# Reshaping an antibody interface with a small secreted protein

The starting design is an antibody Fv that sits across a largely helical, highly charged face of a small secreted protein from Pseudomonadota.

Target: MKILKSAAIAFSLTVAMGSFSTAAVAESDPGRISHSPIDVIAEVDARIDEALTAINNGAEDADVAALIKKARDFTKELNANDKVARETAKVRTHLKDAEKAAKTADLTGSKEHLEKAKQSNQGLKSFL

Starting design: VH: QITLKESGPTLVKPTQTLTLTCTFSGFSLSTSGVYVSWIRQPPGKALEWLASIDSRDDKDYNPSLKSRLTVTKDTSKNQVVLTMTNMDPVDTATYYCAREVRFTLRYWGQGTLVTVSS VL: DIQMTQSPSSLSTSVGDRVTITCRASQDIDYFLAWYQQKPGKAPKLLIYDAKKLQSGVASRFSGSGSGTDFTFTISSLQPEDVATYFCQQADTGYFTFGQGTKLEIK

In silico complex, binder last:
Amino acid sequence: MKILKSAAIAFSLTVAMGSFSTAAVAESDPGRISHSPIDVIAEVDARIDEALTAINNGAEDADVAALIKKARDFTKELNANDKVARETAKVRTHLKDAEKAAKTADLTGSKEHLEKAKQSNQGLKSFL
Amino acid sequence: QITLKESGPTLVKPTQTLTLTCTFSGFSLSTSGVYVSWIRQPPGKALEWLASIDSRDDKDYNPSLKSRLTVTKDTSKNQVVLTMTNMDPVDTATYYCAREVRFTLRYWGQGTLVTVSS
Amino acid sequence: DIQMTQSPSSLSTSVGDRVTITCRASQDIDYFLAWYQQKPGKAPKLLIYDAKKLQSGVASRFSGSGSGTDFTFTISSLQPEDVATYFCQQADTGYFTFGQGTKLEIK
Repeated sequence: MKILKSAAIAFSLTVAMGSFSTAAVAESDPGRISHSPIDVIAEVDARIDEALTAINNGAEDADVAALIKKARDFTKELNANDKVARETAKVRTHLKDAEKAAKTADLTGSKEHLEKAKQSNQGLKSFL
Repeated sequence: QITLKESGPTLVKPTQTLTLTCTFSGFSLSTSGVYVSWIRQPPGKALEWLASIDSRDDKDYNPSLKSRLTVTKDTSKNQVVLTMTNMDPVDTATYYCAREVRFTLRYWGQGTLVTVSS
Repeated sequence: DIQMTQSPSSLSTSVGDRVTITCRASQDIDYFLAWYQQKPGKAPKLLIYDAKKLQSGVASRFSGSGSGTDFTFTISSLQPEDVATYFCQQADTGYFTFGQGTKLEIK
């Protein structure tokens, strides 16, 4: 649709945009160009590990839940294809369950869900 | 430019099977992770998702209609086909095909009205 | 299954007025909610995705907000061309569910 806000010219791909920022496009709609899919999968994996390490080190339930939320929120940066999007929703479900468990002082359950999330996240590469 | 277009009969008798074809251009189902979906809308009523299919023949169906629905594809023809069995007057609706982008239906066909009556 | 409850079902207001439409999900859908505009005889048109992000080419008077279960769609200053039915939609897991729609008319 031609929309008044876009100044009658679709957003263009901007060569000046870095990997950490959303590209503004004046001539086309590139979607959500922010991070490479491989980099997002790796960062989510690292954030899951950070939460697991915090559990192993006796961190408070609230701090564990906050770390899990950071991992879950970063899954939203994964922009590859719609099969990946659907499989990433499974990762988010495990992370939601892990976060709930941490908030109810069930760090054993939280750890179990984090491990499932890690497995599912690592498997995303096969759908790229 | 991505386009989709629905084709098939506009009038079907009760108990008959409806077959609709979505022909699209500007993308291919040979591309990994691309989904085409079927949605219907009875006159004056809400949209109802029916089925989706991707490049790997992964299929999802609306659970309430699953026993009546089949979705298939022909990648070489850029087509997706919906079959719905045992049509009833309550199935009268405009039928759309659409392409999914990040949990939205961004590209839609114009729709085809299918009337089910004697 | 996730149910989407949209309010109001119809609305009649004046050009220039602020329009607010709400959508409630029966369970937490994070921000995976979209808003569509549909004019009679036409296919729906995507306006807003991820609850608050404006689709390319959509006028800035349209906006969305919310997360979790409660979502709001706003037209800051209603224009004559905005007469349409508006729908919310979710698909966090790829199973699409739509609100029943809000028919917007100009008084």

Nothing here is measured; structures and outcomes alike are computed. Numbering is sequential along each chain. Binder residues carry a VH or VL label, and unlabelled residues are the target's.

VH Y35 rests against D82, K83 and R86. VH D58 forms a salt bridge with K83, while VH D60 and VH E100 pair with R86. VL D30 pairs with R72 and K76, and VL D92 with R92 and K96. This design is the current lead until a round improves on it, and only improvements carry forward.

## The VH loops around D82 and R86

Round 1. In which direction do VH Y35Q, VH D54Y and VH E100K push binding?

Prediction: Sharply downward. No reliable pose emerges, so the new contacts are unknown. Lysine puts a positive charge where VH E100 pairs with R86, a plausible cause, though the substitutions cannot be separated.

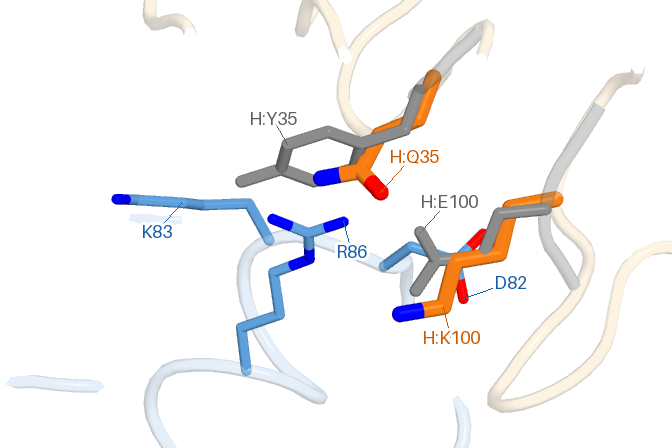
VH Y35Q and VH E100K overlaid on the earlier pose near D82, K83 and R86, with old side chains gray, new ones orange and target residues blue. These views use one predicted model apiece and draw its polar contacts as dashes; the text counts only contacts that most of the models share.

Round 2. Is VH F103Y a gain-of-affinity substitution?

Prediction: No, affinity is about unchanged. Phenylalanine lies against A85 and R86, while tyrosine, in a shifted pose, keeps A85. The added hydroxyl appears tolerated.

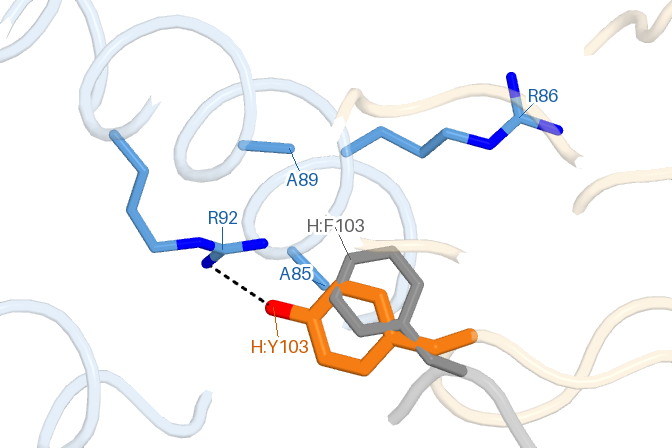
VH F103Y beside target A85, R86, A89 and R92.

Round 3. What do VH R102T, VL Y49E and VL S56N do to the interaction?

Prediction: They loosen it, and the pose becomes uncertain. In the current lead, VH R102 hydrogen-bonds to N79 and, through its backbone, to D82. Neither VL position has a steady contact, so losing the arginine is one suspect.

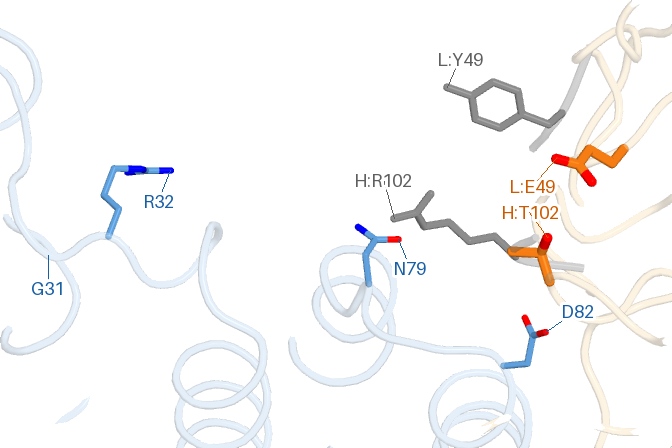
VH R102T and VL Y49E with target G31, R32, N79 and D82.

Round 4. Assume VH D54F and VL T93N are introduced. Does binding drop?

Prediction: No, it rises, and both join the current lead. The aspartate only grazes K83, whereas phenylalanine packs against it, perhaps along the lysine's hydrocarbon stem. VL N93 newly brushes A89 and T93. As the pose shifts, VH D58 also packs against K83, and VH R56 moves its hydrogen bond from the backbone of S126 to that of L128. Neither substitution can claim sole credit.

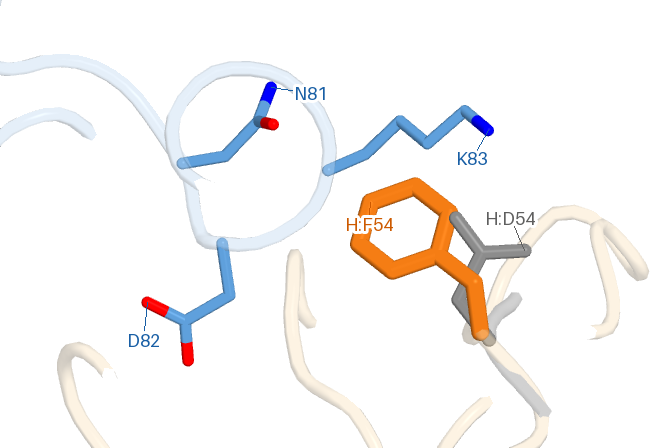
VH D54F near target N81, D82 and K83, with the old binder overlaid on the new pose.

## In and around CDR-H3 and CDR-L1

Round 5. After VH L105F, does the binder attach better than before?

Prediction: Yes, it attaches better, and the substitution stays. Neither side chain touches the target steadily, so contacts do not explain the gain. The pose shifts, possibly because the ring repacks CDR-H3.

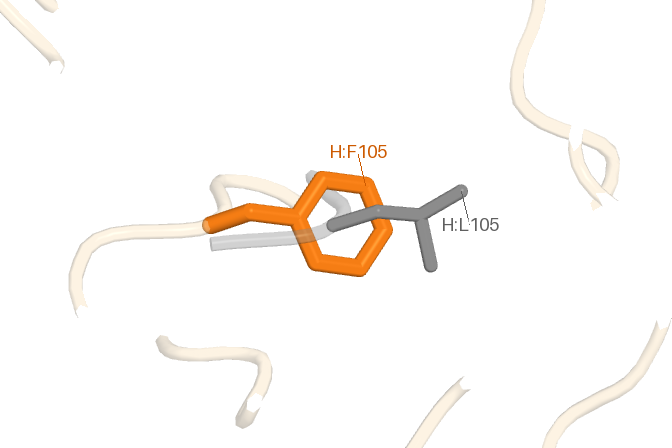
VH L105F, with no target residue close enough to draw.

Round 6. In which direction does VL I29V push binding?

Prediction: Downward. Both side chains merely skim K96, suggesting an indirect effect. The binder shifts and VL F96 meets R86, but VH R102 loses its bond to N79 and VH F103 its packing with A89.

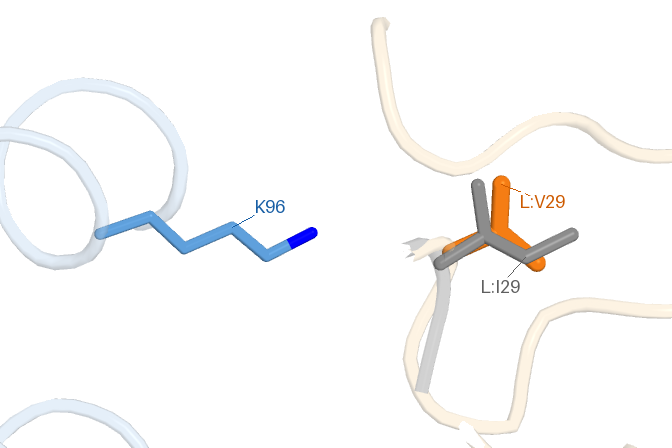
VL I29V beside target K96.

Round 7. Do VH E100W, VL L54W and VL S56E bring a gain in affinity?

Prediction: No, they greatly reduce it, leaving no dependable pose. The VL positions have no steady contact beforehand. VH E100 pairs with R86 despite the nearby negative charge of D82, and bulky, neutral tryptophan cannot replace that salt bridge.

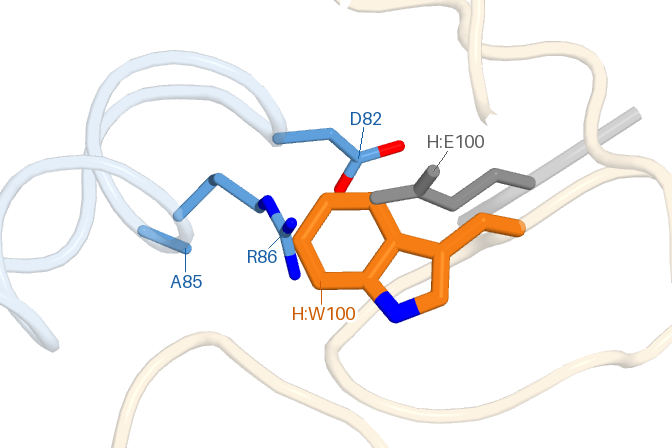
VH E100W with target D82, A85 and R86.

Round 8. What does VH F103T do to the interaction?

Prediction: It loosens it. The ring spans A85, R86 and A89, while threonine hardly reaches A85. VL F96 settles against R86 as the pose shifts, apparently too little compensation in this setting.

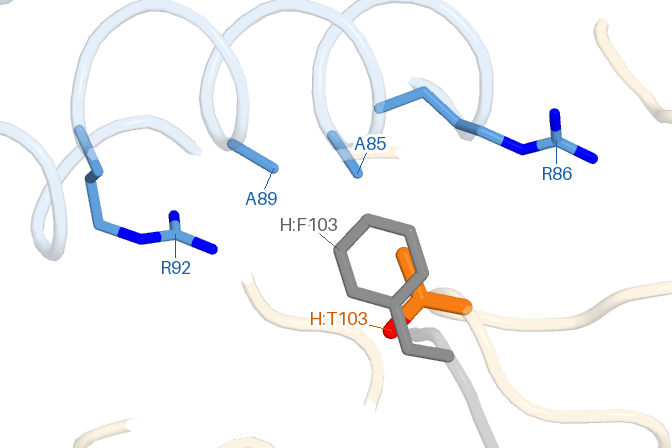
VH F103T near target A85, R86, A89 and R92.

Round 9. Assume VH Y35S, VH F103T and VL I29V are introduced together. Does binding drop?

Prediction: No, it rises, and all three enter the current lead. Serine gives up the tyrosine's packing with D82, K83 and R86, threonine keeps only A85, and valine leaves K96. In the shifted pose, VH F54 reaches R86 and VH R56 regains the S126 backbone, although some bonds go, including the salt bridge from VH D58 to K83.

Two of these substitutions hurt individually, so context matters. The small serine may let the binder settle in a way that suits them, but it is never tested alone.

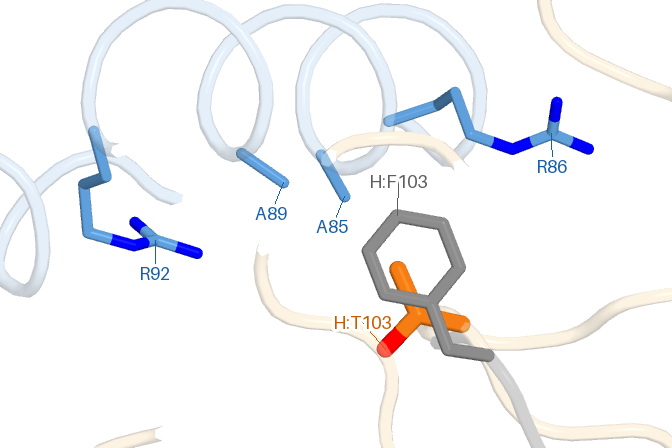
VH F103T in the combined variant, with target A85, R86, A89 and R92.

## CDR-L3 and the contacts across the helices

Round 10. After VL N93R, does the binder attach better?

Prediction: No, it attaches less well. Asparagine lightly touches A89, K90 and T93. Arginine packs against T93 but brings positive charge near K96, probably causing repulsion. VL D92 loses its backbone hydrogen bond to K96, and R72 switches partners from VL D28 to VL D30.

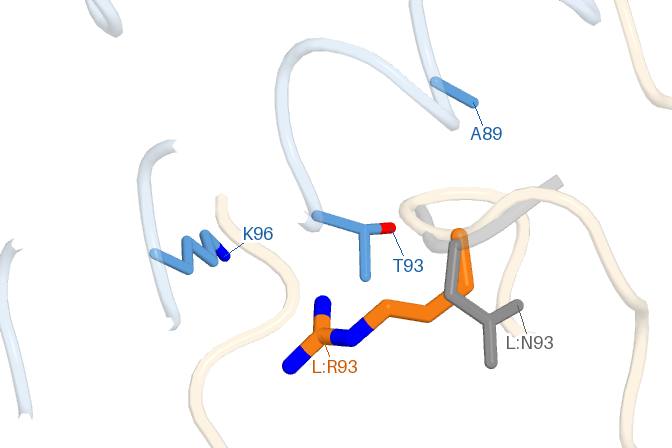
VL N93R beside target A89, T93 and K96.

Round 11. In which direction do VH S35Y and VH R106A push binding?

Prediction: Steeply downward. Tyrosine recovers its packing with D82, K83 and R86, and VH D58 its salt bridge. However, the pose shifts, parting VH F54 from R86, VH R56 from S126 and VL F32 from K76. This fits a preference for serine here, but VH R106A, without steady contact before or after, could act indirectly.

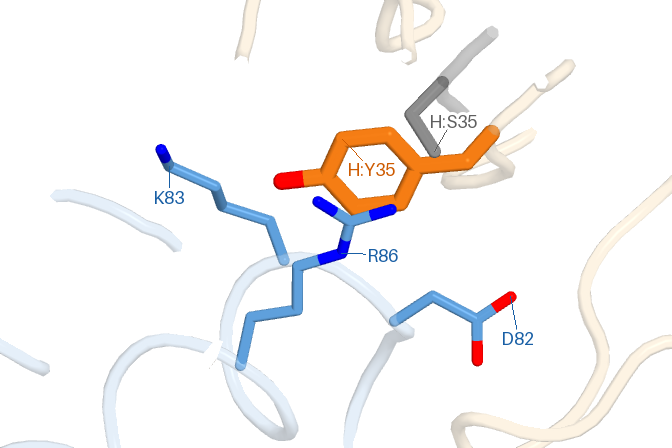
VH S35Y with target D82, K83 and R86.

Round 12. Do VH F54L, VH V101G and VL N93V together improve affinity?

Prediction: No, they reduce it severely. Leucine retains K83 and R86 and adds D82, glycine loses a faint touch on D82, and VL V93 grazes only A89. The shifted pose gains hydrogen bonds from CDR-H2 but loses the VH D60 salt bridge to K90 and the VH R102 backbone bond to D82. Glycine may make CDR-H3 too flexible, though its effect is not isolated.

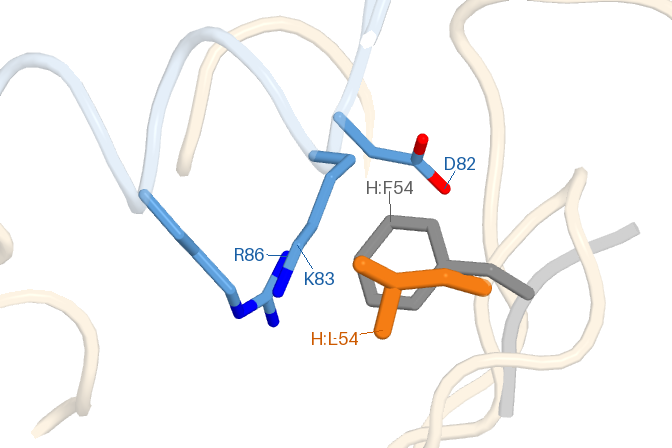
VH F54L near target D82, K83 and R86, with the old binder overlaid on the new pose.

Round 13. What do VH D58V, VH E100W and VL D30Q do to the interaction?

Prediction: They loosen it drastically, and the binder cannot be placed with confidence. In the current lead, VH D58 rests on K83, VH E100 pairs with R86, and VL D30 pairs with K76. Removing these acids probably spoils the match with a positive surface.

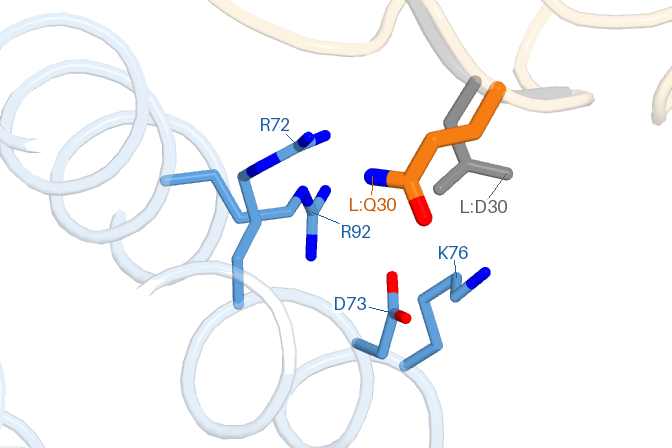
VL D30Q overlaid on the earlier pose near target R72, D73, K76 and R92.

Round 14. Assume VH D58E, VL A91L and VL N93H are introduced. Does binding drop?

Prediction: Yes, by a large margin. Each larger side chain adds packing: glutamate with F127, leucine with R86 and A89, and histidine with T93. VL D92 gains a hydrogen bond to T93 but loses its salt bridge to R92 and backbone bond to K96, losses that may outweigh the gains.

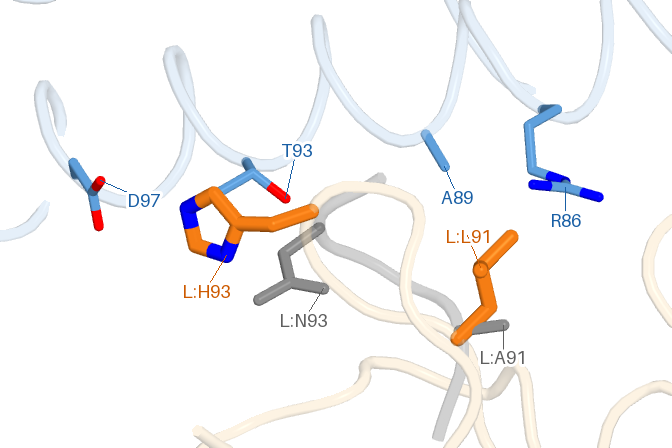
VL N93H and VL A91L with target R86, A89, T93 and D97.

## The whole interface

The best design comes from round 9 and is predicted to bind far better than the start. It carries VH Y35S, VH D54F, VH F103T, VH L105F, VL I29V and VL T93N.

Final design: VH: QITLKESGPTLVKPTQTLTLTCTFSGFSLSTSGVSVSWIRQPPGKALEWLASIFSRDDKDYNPSLKSRLTVTKDTSKNQVVLTMTNMDPVDTATYYCAREVRTTFRYWGQGTLVTVSS VL: DIQMTQSPSSLSTSVGDRVTITCRASQDVDYFLAWYQQKPGKAPKLLIYDAKKLQSGVASRFSGSGSGTDFTFTISSLQPEDVATYFCQQADNGYFTFGQGTKLEIK

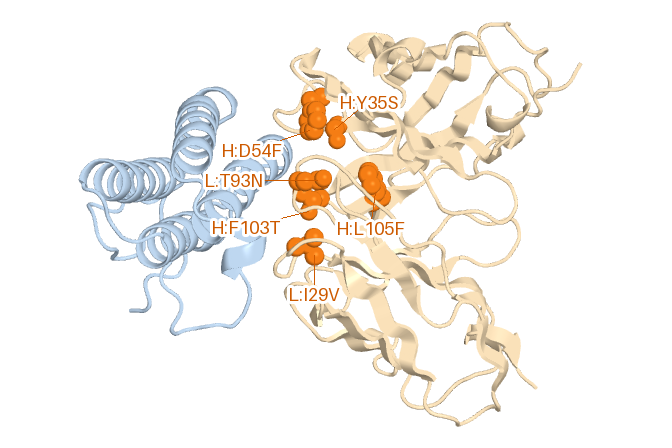
The final complex, with the target pale blue, the binder pale orange and side chains that differ from the start as orange spheres.

The predictions favor acids facing the target's basic residues: VH E100 at R86, VH D60 at K83, R86 and K90, VL D28 at R72, VL D30 at K76, and VL D92 at R92 and K96. Aromatic rings line the same long side chains, with VH F54 on K83 and R86, VL F96 on R86, and VL Y31 and VL F32 on K76. VH R56 and VH R102 add hydrogen bonds.

They also favor VH F105 behind the interface, while VH T103 and VL V29 succeed only together with VH S35. They disfavor positive charge near K96 and combinations that remove VH E100 or enlarge the neighbors of VL D92. Extra packing does not by itself ensure stronger predicted binding.